Reshaping a nanobody against an ANTAR domain protein

The target is an ANTAR domain-containing protein from Alphaproteobacteria, possibly just one domain of it. Its sequence is: MVDGLRKDRVKPILETTISRYRAFARLKAELEEARSQLEERKLLDRAKLILMKARNIDEQTAYGLIRRTAMNEKKRLVEIAQSIITAAELLR

The starting binder is a nanobody, numbered sequentially along its chain: QVQLQESGGGLVQAGGSLRLSCAASAAVADFSVTGWYRQAPGKERAAAAAAVTESLSLAADSVKGRFTISRDNAKNTVYLQMNSLKPEDTAVYYCAARPSGYYTTFYWGQGTQVTVSS

Here is the predicted structure of the unmutated complex.
Amino acid sequence: MVDGLRKDRVKPILETTISRYRAFARLKAELEEARSQLEERKLLDRAKLILMKARNIDEQTAYGLIRRTAMNEKKRLVEIAQSIITAAELLR
Amino acid sequence: QVQLQESGGGLVQAGGSLRLSCAASAAVADFSVTGWYRQAPGKERAAAAAAVTESLSLAADSVKGRFTISRDNAKNTVYLQMNSLKPEDTAVYYCAARPSGYYTTFYWGQGTQVTVSS
């Protein structure tokens, strides 16, 4: 009887432990993705502000310029944003 | 190793125009930023303009409205159009470029002399 109870409890304990590990891994992956998206948004916001000041244009126009540039160059928005930031830093 | 070669410098009267060219040994589209720097005698090298793409660029306040930088990806060339030149624009002009997806390394050209007479 004791051996049967131990065998019965070992399998559910292992399955529960594996399930908890997978849930933690998924949550960690989602947190990392959210953090990555936040960093990309910060870069885009900085690039928009740089263009707004440099060209005396509003935010919507600056965003449209970045988006159109990214499409024309077949690059991601964050790549264009980072290049704008770098160019502005060089010009200081 | 990327090589940059400037051309188009020379002597010009104040109020005149000049166009500098910078030929690259690698595809200009692979650079995240290209720029023009200048160094007047006895002064620090300073950035004049920087290009992000063929159609997107920034210029320093001291030359804004007078200098226009552009990239031609098909020709692997970066240009600096200089209008309304002043004697204080006299300097050695350097082309500089930074590759995409990489590090802080900038490649520099040898420089071309621009002299603006009164």

The site is mostly helical. On the target, Leu51, Leu65, Ile84, Ala87, Leu90 and Leu91 offer hydrophobic surface, and Arg55, Thr69, Glu73, Lys75 and Ser83 add polar groups. All structures and binding outcomes here are computed, and none has been measured.

Q: What is the predicted effect of tyrosine in place of Leu56, a CDR2 residue resting against the target's Leu65, Thr69 and Ile84?

A: Decline. The drop is large, and the variant finds no reliable binding pose. A rigid ring with a polar tip may fit poorly into this largely hydrophobic spot.

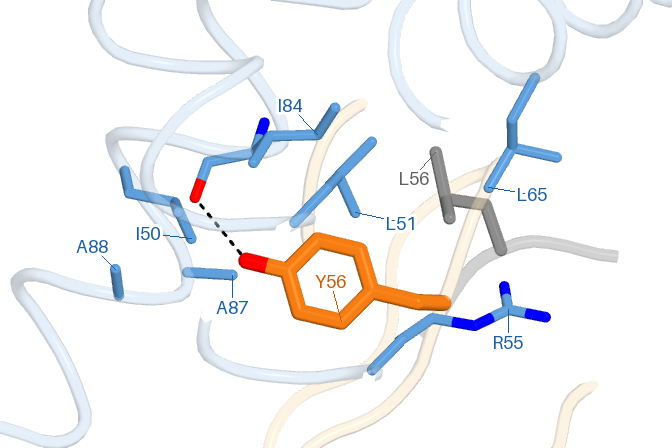
Tyrosine in place of Leu56 near the target's Leu65 and Ile84, with the old side chain gray, the new one orange and target residues blue. Only one of the repeated predictions is pictured each time, with dashes for its possible hydrogen bonds; the text counts only contacts that most of the models share.

Q: Does the target get a stronger partner with serine in place of Thr53, aspartate in place of Ser55 and leucine in place of Tyr102? In CDR2, Thr53 meets the target's Thr69 and Glu73, and Ser55 grazes its Arg55. Tyr102, in CDR3, has no lasting contact.

A: Yes, a far stronger one is predicted, and it becomes the current lead. Ser53 keeps the Glu73 contact, Asp55 brushes the target's Arg55 and Asn72, and Leu102 stays out of the interface. An acid near arginine could help, but these sparse contacts neither explain the gain nor single out a mutation.

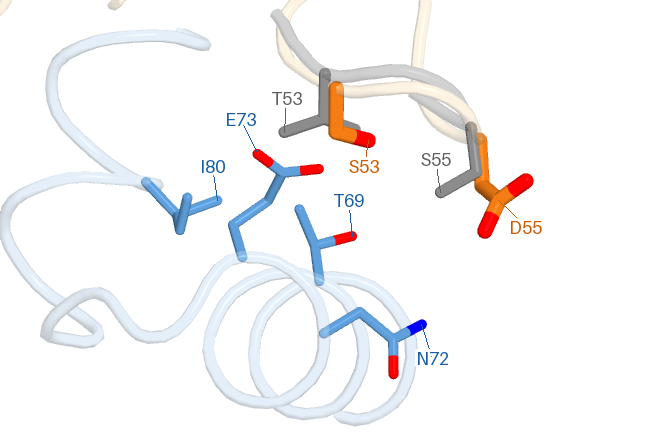
Serine in place of Thr53 and aspartate in place of Ser55, with the target's Thr69, Asn72 and Glu73.

Q: How would binding shift with aspartate in place of Ser32, serine in place of Val52 and proline in place of Leu58? Ser32, in CDR1, makes a backbone hydrogen bond with the target's Ser83. In CDR2, Val52 lies against the target's Ser83 and Ile84, and Leu58 covers its Ala87, Ala88 and Leu91.

A: It would likely weaken sharply. No dependable pose emerges. Giving up two hydrophobic side chains is a plausible cause, though the mutations cannot be separated here.

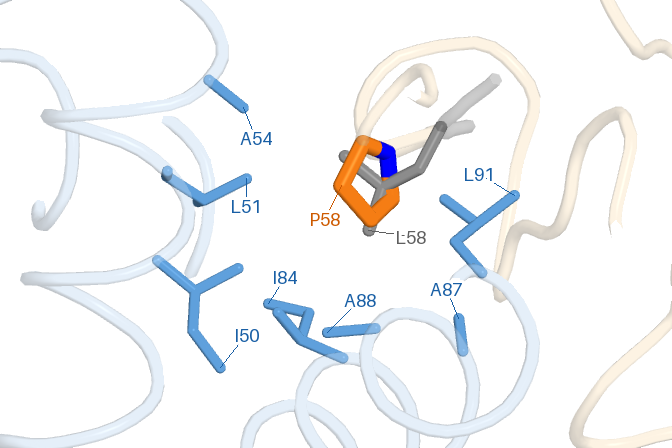
Proline in place of Leu58, with the target's Ala87, Ala88 and Leu91.

Q: What's the verdict on glycine in place of Val52, tyrosine in place of Ser53 and proline in place of Leu58? These sit against the target's Ser83 and Ile84, its Glu73, and its Ala87, Ala88 and Leu91, respectively.

A: Unfavourable, with much weaker predicted binding. Pro58 keeps leucine's partners and Tyr53 extends to the target's Lys75, Ile80 and Ser83. But Gly52 leaves Ile84, and the binder's Ser32 loses its hydrogen bond. The new contacts apparently cannot make up for what is lost.

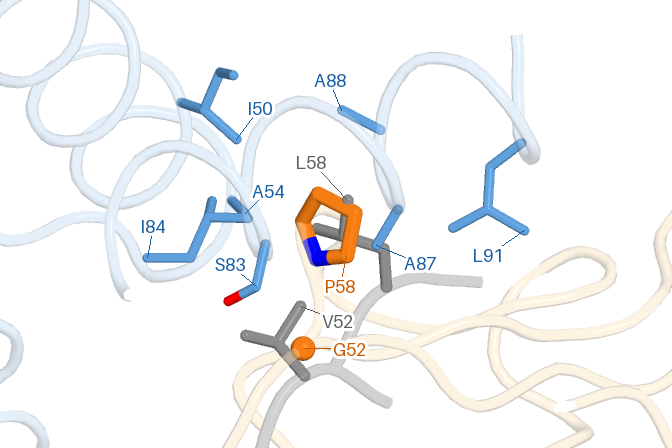
Proline in place of Leu58 and glycine in place of Val52 near the target's Ile84 and Ala87, with the old binder overlaid on the new pose.

Q: What does alanine in place of Ser32, whose backbone bonds to the target's Ser83, do to affinity?

A: Nothing meaningful; predicted affinity holds steady, and the current lead stays. Ala32 makes the same backbone bond, so the serine hydroxyl appears dispensable.

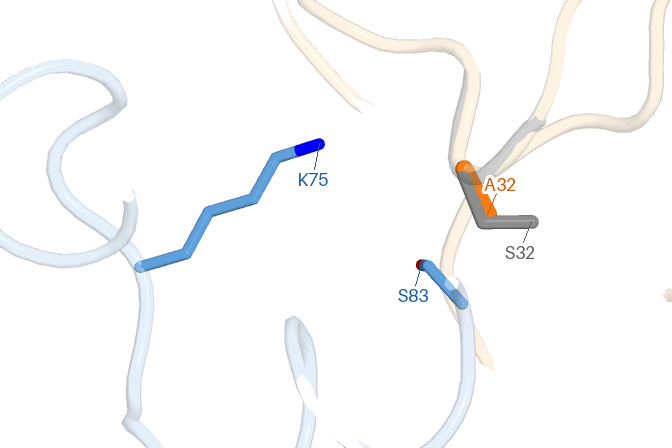
Alanine in place of Ser32, with the target's Lys75 and Ser83.

Q: What verdict describes the effect of glutamine in place of Ala50, tryptophan in place of Val52 and asparagine in place of Asp55? In CDR2, Ala50 touches the target's Ala87, Val52 meets its Ser83 and Ile84, and Asp55 skims its Arg55 and Asn72.

A: Decline, according to the prediction. Gln50 hydrogen-bonds to the backbone of Ala87 and Trp52 to Ser83, while Asn55 only grazes the target. However, the binder's Leu56 loses Ile84 and its Ser32 loses the Ser83 bond. The added bulk may push neighbours out of position.

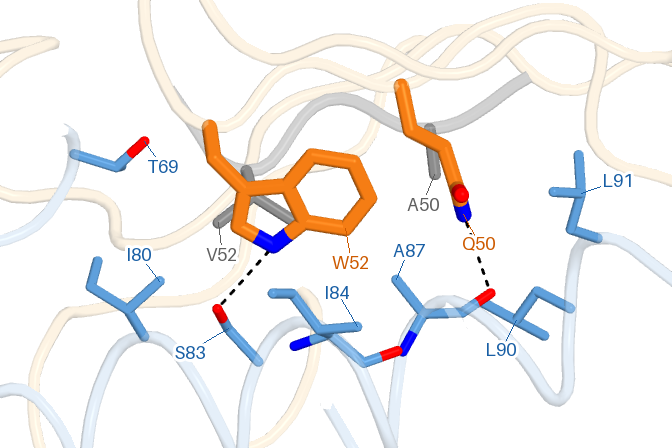
Tryptophan in place of Val52 and glutamine in place of Ala50, with the target's Ser83, Ile84 and Ala87.

Q: Would isoleucine in place of Leu56, which now touches the target's Thr69 and Ile84, make a stronger partner?

A: Yes, a stronger one is predicted, and it becomes the current lead. Ile56 keeps those contacts and also reaches the target's Leu51 and Leu65. The binder's Asp55 takes over from Ser57 in making a backbone bond with the target's Arg55. Isoleucine is the same size as leucine but branches nearer the backbone, so the gain probably comes from shape.

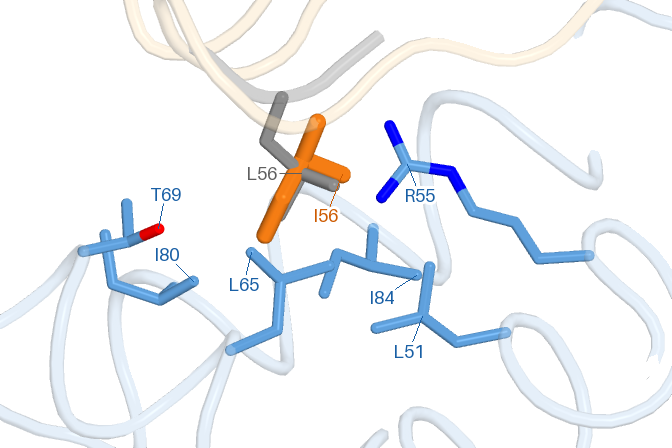
Isoleucine in place of Leu56, among the target's Leu51, Leu65, Thr69 and Ile84.

Q: How would binding respond to isoleucine in place of Val33, methionine in place of Ile56 and proline in place of Ala59? Val33, in CDR1, contacts the target's Ser83 and Thr86. Ile56 sits among its Leu51, Leu65, Thr69 and Ile84, and Ala59, in CDR2, brushes its Leu91.

A: It would probably weaken a great deal. Ile33 retains only Thr86, Met56 loses Thr69, and Pro59 still brushes Leu91. Flexible methionine may fit less snugly, or proline may strain the backbone; no single cause is isolated.

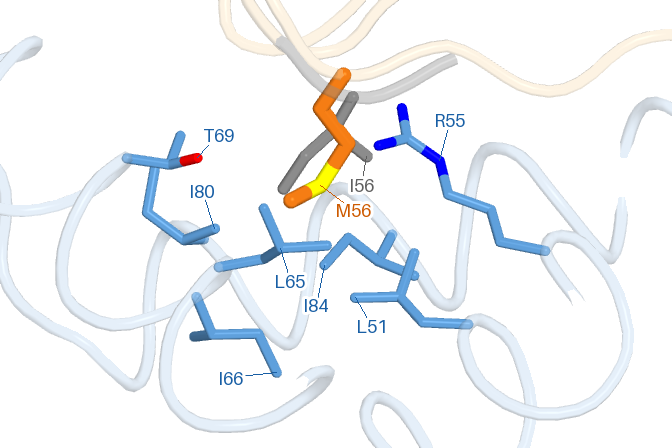
Methionine in place of Ile56, with the target's Leu51, Leu65, Thr69 and Ile84.

Q: What's the verdict on glutamate in place of Ala29, threonine in place of Ser32 and glutamate in place of Asp55? Ala29 and Ser32 in CDR1 and Asp55 in CDR2 make backbone hydrogen bonds with the target's Lys75, Ser83 and Arg55, respectively.

A: Neutral. Predicted binding is about the same, so the current lead stands. The backbone bonds survive, which may explain the tolerance. Glu55 adds a salt bridge to the target's Arg68 with no net gain for the variant.

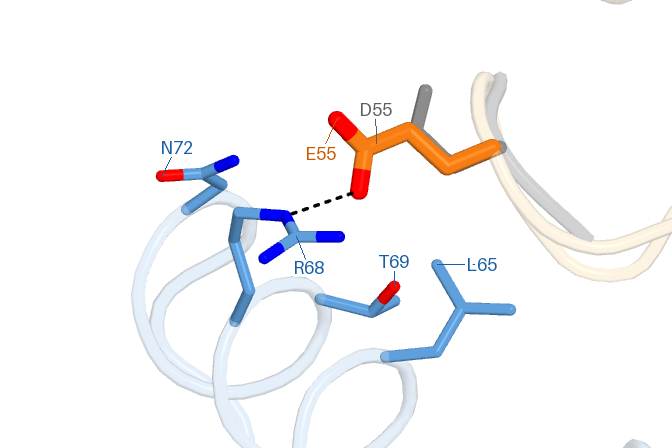
Glutamate in place of Asp55, with the target's Arg68 and Asn72.

Q: What happens to affinity with alanine in place of Gly101, a CDR3 residue with no consistent target contact?

A: Predicted affinity hardly moves, and the mutation is not kept. Ala101 reaches the target's Gln82, but a methyl group against a polar residue at the rim probably adds little.

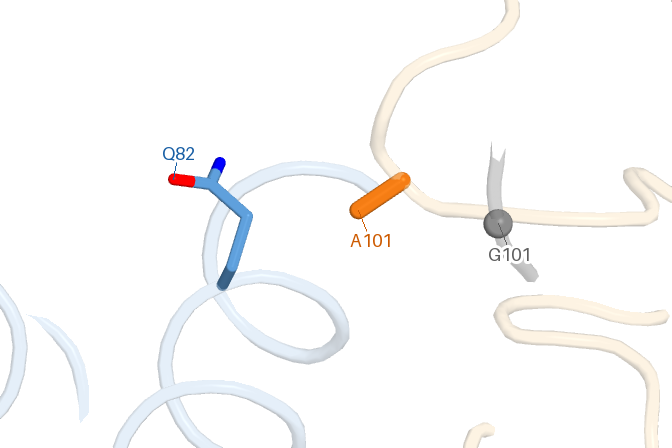
Alanine in place of Gly101 beside the target's Gln82, with the old binder overlaid on the new pose.

Q: What follows from alanine in place of Val33, valine in place of Ser53 and phenylalanine in place of Ile56? Val33 meets the target's Ser83 and Thr86, Ser53 skims its Thr69 and Glu73, and Ile56 fills the pocket by its Leu51, Leu65 and Ile84.

A: Decline. The predicted loss is large, with no trustworthy pose. The resemblance to tyrosine at 56 suggests that rings fit badly there, though the other mutations may contribute.

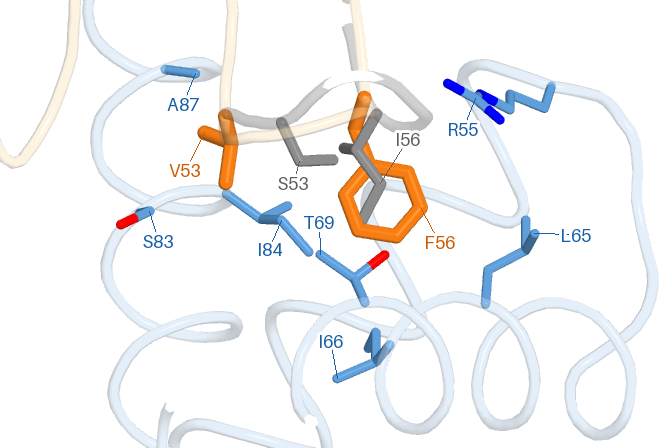
Phenylalanine in place of Ile56 and valine in place of Ser53, with the target's Leu65, Thr69 and Ile84.

Q: Does valine in place of Thr34, a CDR1 residue without a stable target contact, give a stronger partner?

A: No, an equivalent one is predicted, and the current lead stays. Val34 also sits outside the interface. Elsewhere the binder gains a little hydrophobic contact and its Arg71 loses a salt bridge to the target's Glu73, changes that may offset each other.

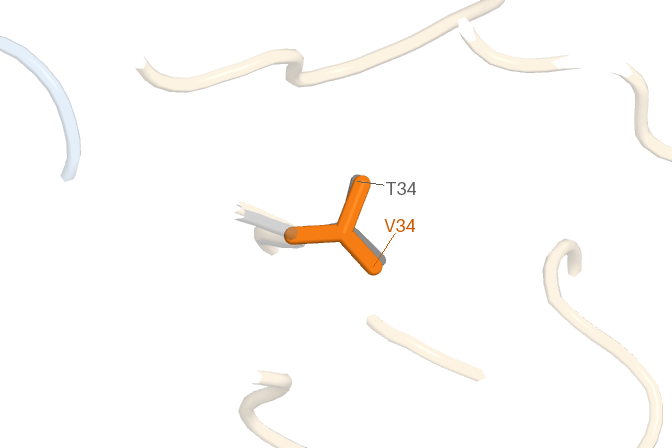
Valine in place of Thr34, with no target residue near enough to draw.

Q: How would binding shift with tyrosine in place of Ser32, histidine in place of Val33 and valine in place of Ile56? Ser32 bonds to the target's Ser83, Val33 touches its Ser83 and Thr86, and Ile56 spans its Leu51, Leu65, Thr69 and Ile84.

A: It would likely weaken greatly. Tyr32 loses the backbone bond, His33 merely grazes the target's Leu90, and Val56 keeps only Thr69. The rings may be too bulky for CDR1 and valine too short for the pocket, but their shares are unknown.

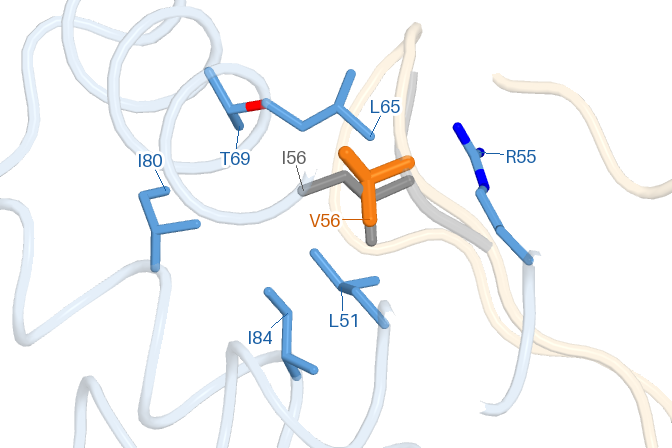
Valine in place of Ile56, with the target's Leu51, Leu65, Thr69 and Ile84.

Q: What's the verdict on serine in place of Val52, which rests against the target's Ser83 and Ile84?

A: Unfavourable, with far weaker predicted binding. Ser52 touches the same residues, but the binder's Ser32 loses its bond to Ser83 and its Leu58 loses the target's Ile50. A small polar group is probably a poor cover for Ile84. This mutation alone could account for the earlier loss that included it.

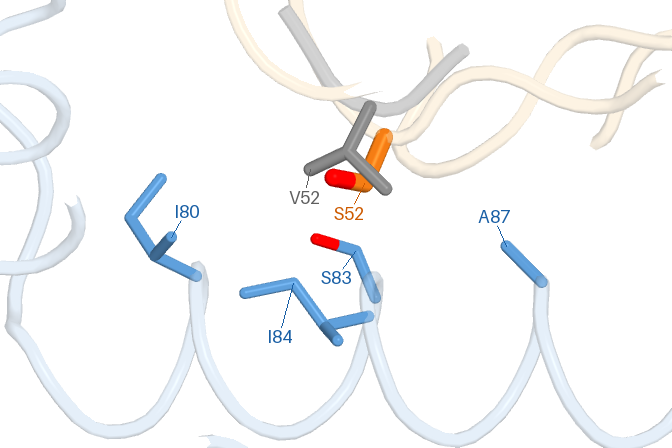
Serine in place of Val52, with the target's Ser83 and Ile84.

Q: What do tyrosine in place of Phe31, phenylalanine in place of Ser53 and glycine in place of Leu58 do to affinity? Phe31, in CDR1, brushes the target's Lys75, Ser53 skims its Thr69 and Glu73, and Leu58 covers its Ile50, Ala87, Ala88 and Leu91.

A: They lower predicted affinity. Phe53 meets the target's Glu73, Lys75 and Ile80, but Tyr31 has no lasting contact and Gly58 only grazes Leu91. The backbone bonds from the binder's Ala29 and Ser32 also disappear. Uncovering the hydrophobic patch probably contributes, as may the bulk at 53.

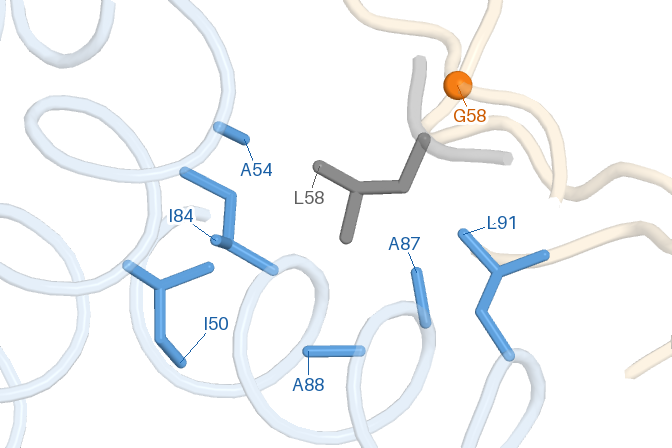
Glycine in place of Leu58, with the target's Ile50, Ala87, Ala88 and Leu91.

Q: What verdict sums up isoleucine in place of Val33, glycine in place of Ser57 and lysine in place of Arg98? Val33 contacts the target's Ser83 and Thr86, Ser57 in CDR2 grazes its Arg55, and Arg98 in CDR3 brushes its Thr86.

A: Improvement, by the prediction, making this the current lead. Ile33 lies along the target's Thr86, Ala87 and Leu90, Gly57 still grazes Arg55, and Lys98 has no persistent contact. Broader hydrophobic coverage may help, but Ile33 also appears in a much weaker variant, so the credit belongs to the combination.

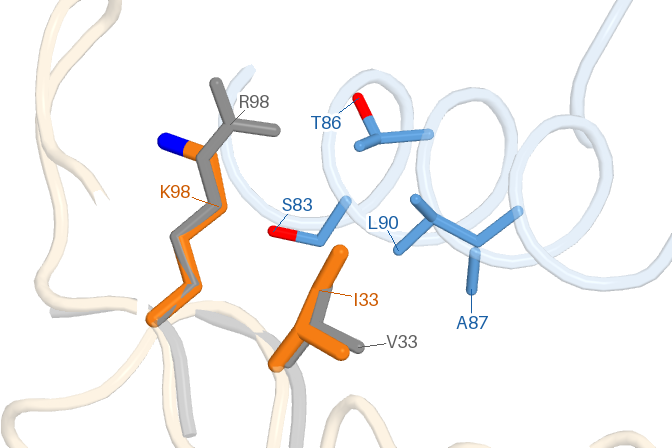
Isoleucine in place of Val33 and lysine in place of Arg98, with the target's Thr86, Ala87 and Leu90.

That variant is the best overall, with a confidently modelled interface and far stronger predicted binding than the start. It carries forward Ile33, Ser53, Asp55, Ile56, Gly57, Lys98 and Leu102: QVQLQESGGGLVQAGGSLRLSCAASAAVADFSITGWYRQAPGKERAAAAAAVSEDIGLAADSVKGRFTISRDNAKNTVYLQMNSLKPEDTAVYYCAAKPSGLYTTFYWGQGTQVTVSS

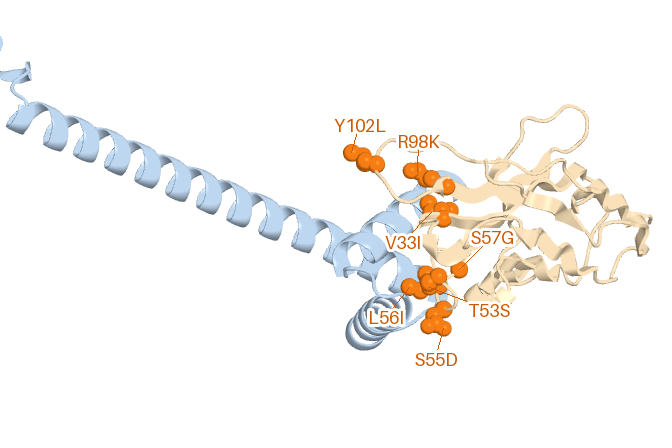
The final complex, with the target pale blue, the binder pale orange and side chains that differ from the start as orange spheres.

The predictions favour a binder that covers this target's hydrophobic surface with branched aliphatic side chains, mainly from CDR2. The clearest preferences are isoleucine at binder position 56, among the target's Leu51, Leu65, Thr69 and Ile84, and valine at 52, against its Ser83 and Ile84. With support only from combined mutations, they also favour leucine at 58 over the target's Ala87, Ala88 and Leu91, isoleucine at 33 along its Thr86, Ala87 and Leu90, and a small serine at 53 beside its Glu73.

Around that core, binder positions 29, 32 and 55 make backbone hydrogen bonds and tolerate some change, with small residues suiting 32 and either acid suiting 55. The predictions argue most directly against tyrosine at 56 and serine at 52. Rings at 53, glycine or proline at 58, and glycine or tryptophan at 52 appear only in weaker combinations, and extra contacts at the rim bring no evident benefit on their own.